Scientist: The target is an acyl-CoA thioesterase from Verrucomicrobiales: MSTPAHQIKRRVEFYETDMAGIVHFTNFFRFMEACEHDFLRTLDHELHGVVEGLETGWPRVNATCDYRAPARFGDELTVSLFVEEVRNRSVRYRFDITKGDTLVAEGRLSVAHVAMTEDGIKAVPLPGELKEKLDDLK

The starting nanobody, numbered sequentially along its chain, is: QVQLVESGGGLVRTGGSLRLSCAASGSIIKGNIVKWYRQAPGLQREWIATIGRRGVVVYASSVEGRFTGSRENEETVYLYLNNLEPEDTAVYYCEVVDKDKDESYWGQGTQVTVSS

Co-folded model of the target and the binder:
Amino acid sequence: MSTPAHQIKRRVEFYETDMAGIVHFTNFFRFMEACEHDFLRTLDHELHGVVEGLETGWPRVNATCDYRAPARFGDELTVSLFVEEVRNRSVRYRFDITKGDTLVAEGRLSVAHVAMTEDGIKAVPLPGELKEKLDDLK
Amino acid sequence: QVQLVESGGGLVRTGGSLRLSCAASGSIIKGNIVKWYRQAPGLQREWIATIGRRGVVVYASSVEGRFTGSRENEETVYLYLNNLEPEDTAVYYCEVVDKDKDESYWGQGTQVTVSS
């Protein structure tokens, strides 16, 4: 809750800033997703899969970000990931994005595990091994 | 009052190995997430590993492949530091997060010094 399961650090690039000289608000979602993907990589989880012959995926069902302070070109940001909620077919991650001790942004990504069926996209249970690992880190 | 104690630090040469341990004076490690951090002089504290309640470990990229965390018994966790480099020189800390009490416990740290 107060401590992250995973963190990455990254330096703000010039192309990530807007006319005011601060990180464009949309880029924070990319920062959160990069941290999530690095986290899943460290858990040895493949993002693309097949379950019972059906291709699976991880669509986002909700994404939010609250902006608390500006970040500028050259700042080093720490993106911290928390496993906030693990359900049978979905996961919610919370993120803190900090510059030193300053909270720059706080966000959440909710994702569902789905299979591509002939009748459309259908929610399916999380892979068992992944669910166990996420529960262990929640 | 419960205290965490890190141990196992010391002076080693580049390429050497150490085993750090994190133990508590009370029963606060079993069932709780334990995290490892380090702090080099003049730098901010850096998260390096998270050890889940049942032993799943996640590593920072800076140490992945060289450091191994483990939960070998109910009241002690370890961090194995291998292939050490001078840049690994720091005070190493463990944190135990007690979600039931919404509290964090920290140790005083153990010094690791890697000489060239």

All structures and outcomes here are model predictions, not experimental findings.

The first step is K99Q in the binder's CDR3, where the lysine only grazes target K138. Is that predicted to be good or bad for binding?

Colleague: Neither, so the starting design remains the running best. Glutamine brushes target S2 and T3 instead, trading one faint contact for another.

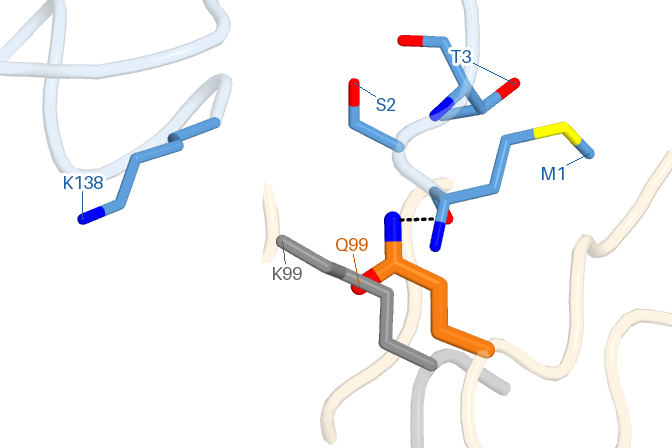
K99Q near target M1, S2, T3 and K138, with the old side chain gray, the new one orange and the target blue. In every panel, a dashed line is a polar contact in that particular model; the text goes by what most predictions agree on, which may be fewer bonds.

Scientist: Next come I33W and V56W. In CDR1, I33 rests against target L137. In CDR2, V56 touches target K133, D136 and L137, and its backbone hydrogen-bonds to D136. Predicted gain, loss or no change?

Colleague: A large loss, and both are discarded. The variant has no reliable placement on the target. Tryptophans may crowd the space around L137, though either swap could be responsible.

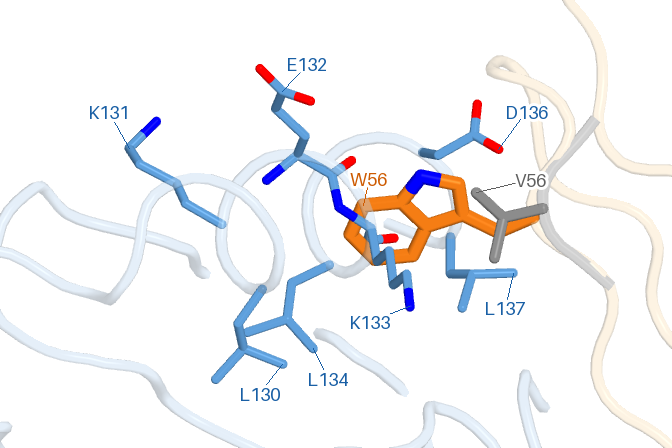
V56W laid onto the earlier pose, beside target K133, D136 and L137.

Scientist: Assess whether R53V with V97I is likely to gain or lose affinity. R53 hydrogen-bonds through its backbone to target D136 and also bonds to the backbone of K138. V97 touches target T3.

Colleague: Likely to lose a great deal, so neither stays. The binding arrangement becomes uncertain. Valine lacks arginine's reach and hydrogen-bond donors, which may matter near K138.

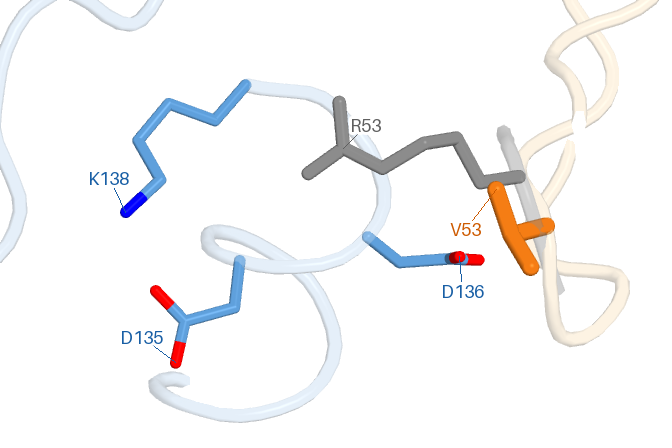
R53V beside target D135, D136 and K138.

Scientist: I33 contacts target L137, while T50 in CDR2 sits against target A5 and bonds to its backbone. Are I33N and T50S together expected to increase affinity?

Colleague: No; a decrease is expected, and they are dropped. No dependable pose emerges. Both remove nonpolar surface, which could loosen the fit against L137 and A5.

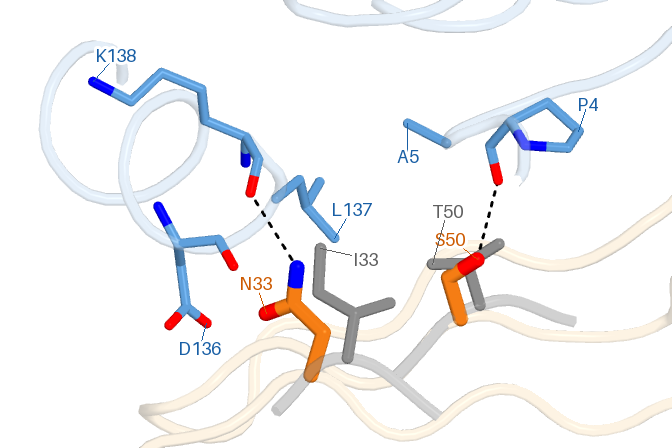
T50S and I33N with target P4, A5 and L137.

Scientist: V58 in CDR2 lies against target H6, F39 and L137. Is V58T predicted to favour binding or disfavour it?

Colleague: It favours it and becomes the running best. T58 hydrogen-bonds to the backbone of target A5 and touches H6, F39 and T42, while binder R53 adds a bond to the backbone of D136. Threonine keeps valine's branched shape but brings a hydroxyl, which seems to suit nonpolar surface bordered by exposed backbone.

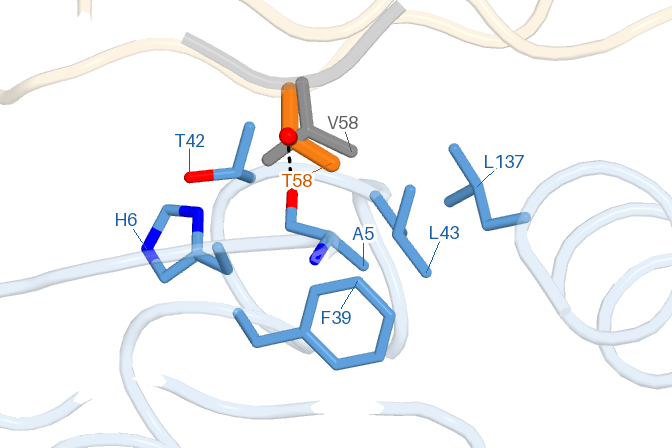
V58T among target A5, H6, F39, T42 and L137.

Scientist: In this design, V97 has no consistent target contact. Is V97I alone good or bad for predicted binding?

Colleague: Neither, so valine stays. Isoleucine reaches target T3, and binder D102 meets target M1. However, binder K35 loses contact with T3, and T50 loses a bond to the backbone of target P4. The changes may cancel.

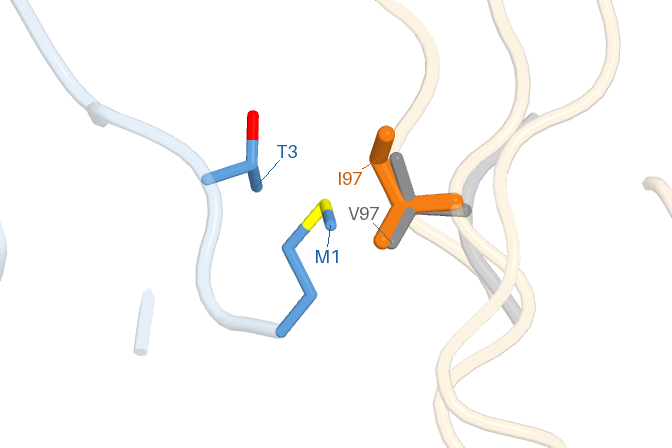
V97I near target M1 and T3.

Scientist: K99 also has no lasting contact now. Gain, loss or no change expected from K99Q on this background?

Colleague: A loss, so it is not kept. Glutamine merely skims target S2, T3 and K138, and binder R53 loses a bond to the backbone of D136. The contacts don't clearly explain why the swap fares differently here.

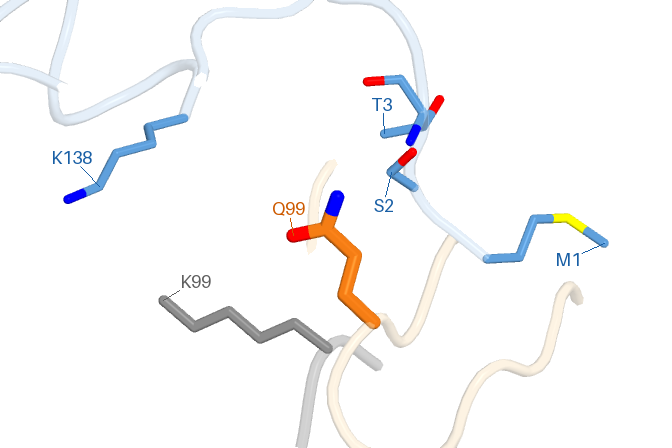
K99Q with target M1, S2, T3 and K138.

Scientist: How is affinity likely to move with V56T and E103A? V56 lies against target K133, D136 and L137, while E103 in CDR3 has no regular partner.

Colleague: It is likely to rise, and both join the running best. T56 preserves valine's contacts and adds a hydrogen bond to target D136, while A103 just brushes target M1. A compact hydroxyl-bearing residue plausibly suits the aspartate, but neither swap is isolated.

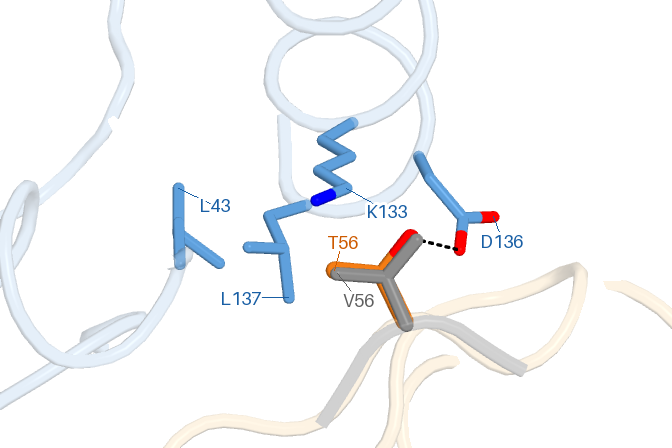
V56T beside target K133, D136 and L137.

Scientist: R54 touches target D136 and bonds to it through its backbone. T58 bonds to target A5 and contacts H6, F39 and T42. Is R54N with T58G expected to increase affinity?

Colleague: No; a decrease is expected, and both are set aside. N54 keeps the D136 contacts, but G58 only grazes A5 and L137. Binder I33 loses L137 and T50 loses A5, although Q44 picks up target D101 and W47 meets target P4. Removing the side chain at 58 may leave a gap that unsettles its neighbours.

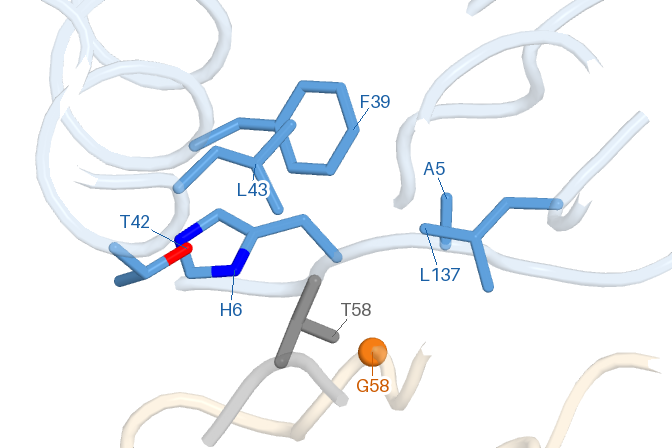
T58G with target A5, H6, F39, T42 and L137.

Scientist: Now R53K with K99Q. R53 bonds to target D136 and the backbone of K138, and K99 lightly touches target M1. Do the predictions favour the pair or disfavour it?

Colleague: They favour it, making this the running best. K53 retains arginine's bonds, probably because it is also long and positive. Q99 settles against M1 and bonds to its backbone. Since K99Q alone never helped, any contribution from it seems to depend on the surrounding sequence.

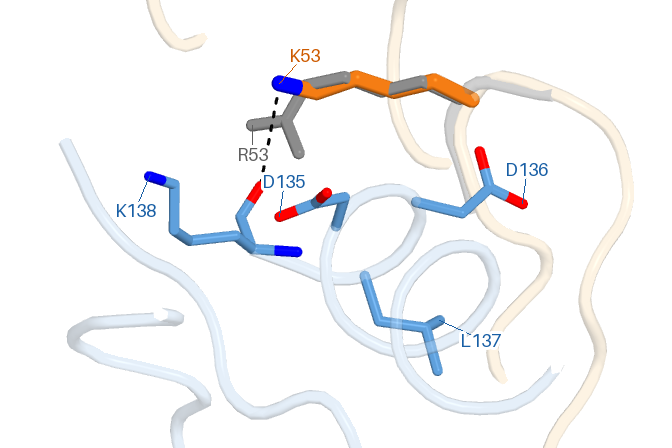
R53K beside target D136, L137 and K138.

Scientist: I33 now touches target T3 and L137, and the backbone of Y59 in CDR2 bonds to target T42. Are I33L and Y59W predicted to be good or bad?

Colleague: Bad, so neither carries forward. Leucine keeps isoleucine's contacts, but W59 only skims target H6 and T42, without the bond. Binder T58 loses T42 and L43, and K35 gains contact with T3 but loses its bond to P4. The altered shapes may shift the binder slightly.

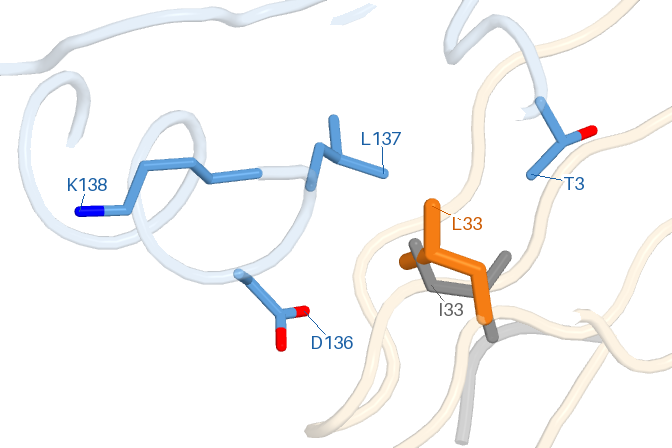
I33L near target T3 and L137.

Scientist: I28 in CDR1 makes no sustained target contact, and D102 in CDR3 touches target M1. Gain, loss or no change predicted from I28V with D102E?

Colleague: A gain, and both enter the running best. V28 still has no steady partner, E102 still touches M1, and binder K35 gains contact with target T3. Such small differences don't really explain the result.

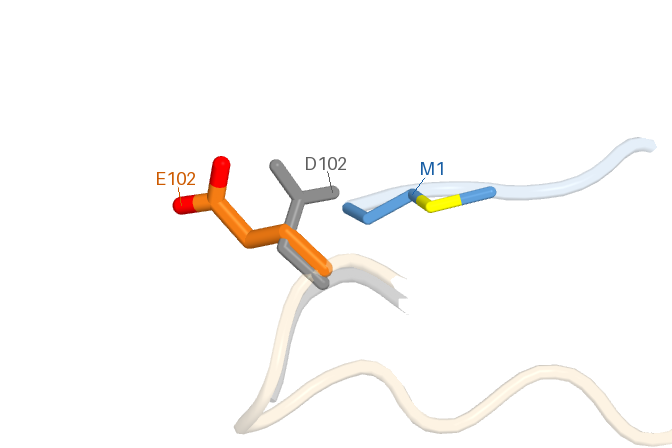
D102E beside target M1.

Scientist: Assess T58S with S104G. T58 bonds to the backbone of target A5 and nestles against H6, F39, T42 and L43. S104 in CDR3 grazes target M1.

Colleague: Likely to lose much affinity, so both are dropped. S58 keeps the A5 bond and adds one to H6, but of the close packing only F39 remains. G104 still grazes M1. Binder T50 and Y59 gain bonds, while K35 loses its bond to target P4, and Q99 and E102 loosen from M1. Threonine's methyl may be missed, or glycine may make CDR3 too flexible.

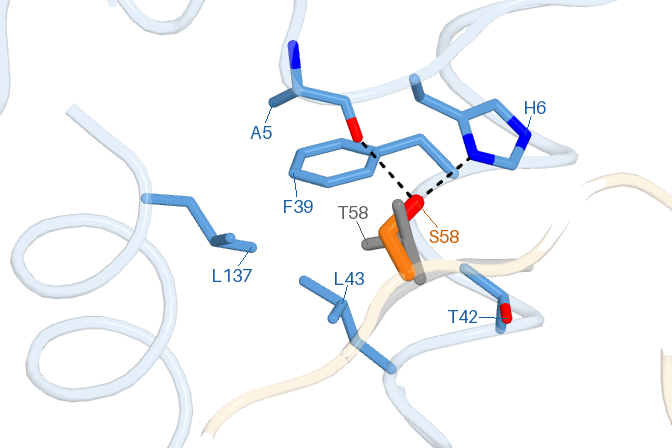
T58S among target A5, H6, F39, T42 and L43.

Scientist: V97 now sits against target T3. Is V97T expected to increase affinity?

Colleague: No; a decrease is expected, so valine stays. Threonine makes only faint contact with T3. Binder K35 and Q99 lose bonds to the backbone of target P4 and M1, although T50 and Y59 gain bonds. With isoleucine tolerated earlier, this position seems to prefer a nonpolar side chain.

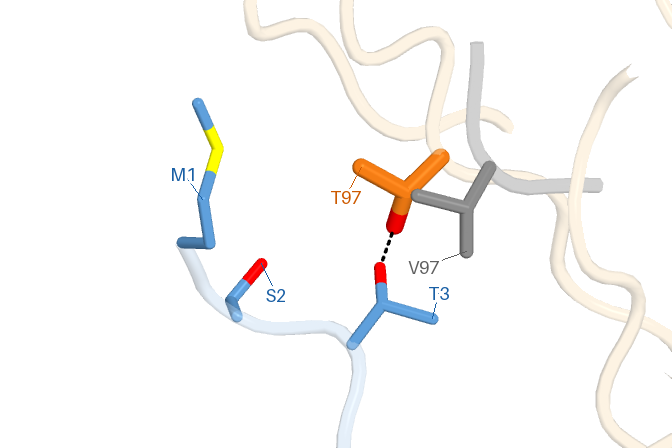
V97T near target M1, S2 and T3.

Scientist: K53 bonds to target D136 and K138, and T58 spans target A5, H6, F39, T42 and L43. Is K53N with T58S predicted to favour or disfavour binding?

Colleague: It strongly disfavours it, and the running best stands. N53 keeps only a bond from its backbone to D136, and S58 again bonds to A5 and H6 while losing T42 and L43. Binder R54 loses its salt bridge to D136, and Q99 a bond to M1. Asparagine may be too short to reach K138, but serine could share the blame.

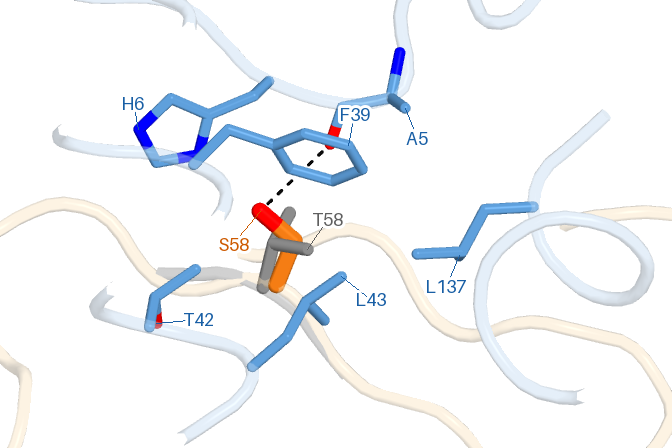
T58S with target A5, H6, F39, T42 and L43.

Scientist: R54 forms that salt bridge with target D136, besides touching it and bonding through its backbone. Is R54D good or bad for predicted binding?

Colleague: Very bad, so arginine stays. The variant has no trustworthy pose. It would put a negative charge near target E132, D135 and D136, making repulsion the likely cause.

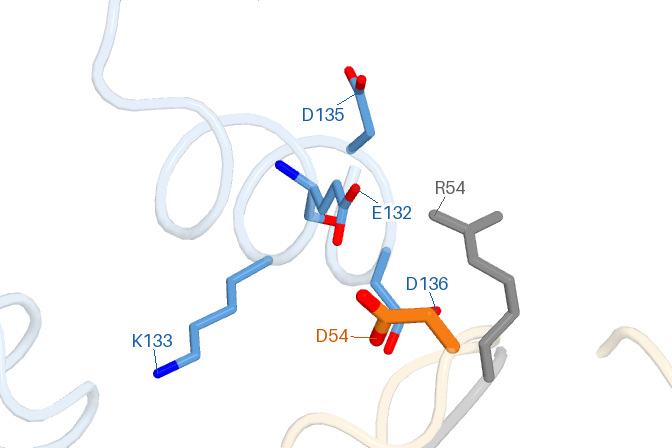
R54D laid onto the earlier pose, near target E132, D135 and D136.

Scientist: T50 and T58 both bond to the backbone of target A5. T50 also rests against A5, and T58 against H6, F39, T42 and L43. Expected gain, loss or no change from T50L with T58S?

Colleague: A large loss, and neither is retained. Leucine has no hydroxyl for the A5 bond and only brushes target T3, P4, A5 and L137. S58 behaves as before. Binder I33 loses L137, and K35 loses its packing with T3 and its bond to P4. Leucine may wedge the surfaces apart, although every T58S combination has fared very poorly.

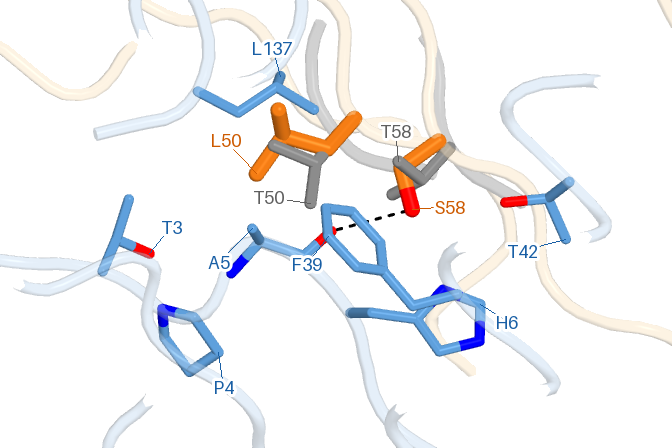
T58S and T50L with target P4, A5, H6, F39 and L137.

Scientist: R54 holds target D136, while Y59 only skims target H6 and T42. Is R54H with Y59S likely to gain or lose affinity?

Colleague: Likely neither; affinity probably holds, and the running best is unchanged. H54 replaces the salt bridge with a hydrogen bond to D136, and S59 skims the same residues as tyrosine. A hydrogen-bonding side chain may therefore suffice at 54.

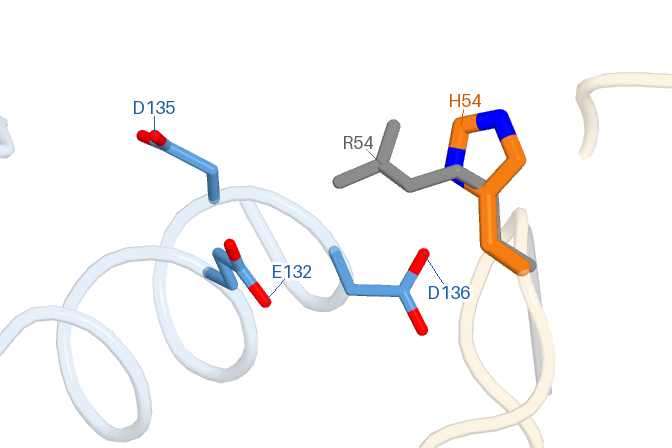
R54H beside target E132, D135 and D136.

Scientist: Which design is best overall?

Colleague: The one carrying I28V, R53K, V56T, V58T, K99Q, D102E and E103A. Its modelled interface is confident, and it is predicted to bind far better than the start: QVQLVESGGGLVRTGGSLRLSCAASGSVIKGNIVKWYRQAPGLQREWIATIGKRGTVTYASSVEGRFTGSRENEETVYLYLNNLEPEDTAVYYCEVVDQDKEASYWGQGTQVTVSS

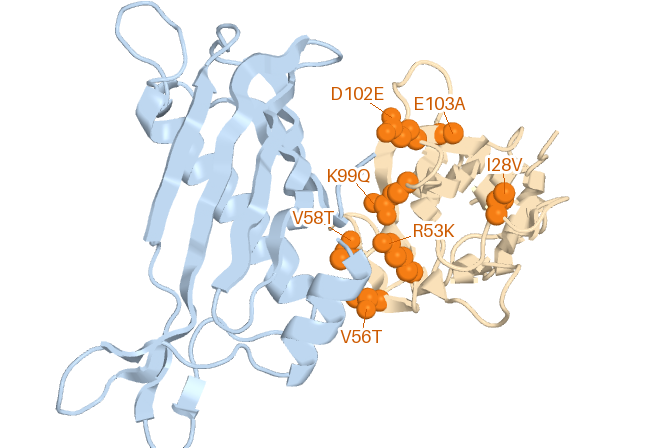
The final complex, with the target pale blue, the binder pale orange and the changed side chains as orange spheres.

Scientist: What does this target want from a binder?

Colleague: The predictions favour gripping its N-terminal stretch and the helix end around D136 together. Binder residues 53 to 56 surround D136, largely through backbone bonds. They do best with a long, positive residue at 53, arginine or perhaps histidine at 54, and compact threonine at 56.

Binder T50 and T58 bond to the backbone of target A5. Threonine at 58, which also fits against target H6, F39, T42 and L43, is the only swap to improve predicted binding by itself. Nonpolar I33 and V97 cover target L137 and T3, K35 bonds to T3 and P4, and Q99 and E102 meet M1. The framework contacts, W47 with target H6 and Q7 and E64 with target R41, persist but are untested.

The predictions argue against a negative charge at 54 and a polar residue at 97. From paired swaps, and so less certainly, they also disfavour tryptophan at 33 or 56, shorter residues at 53, replacing T50, and shrinking T58 to serine or glycine.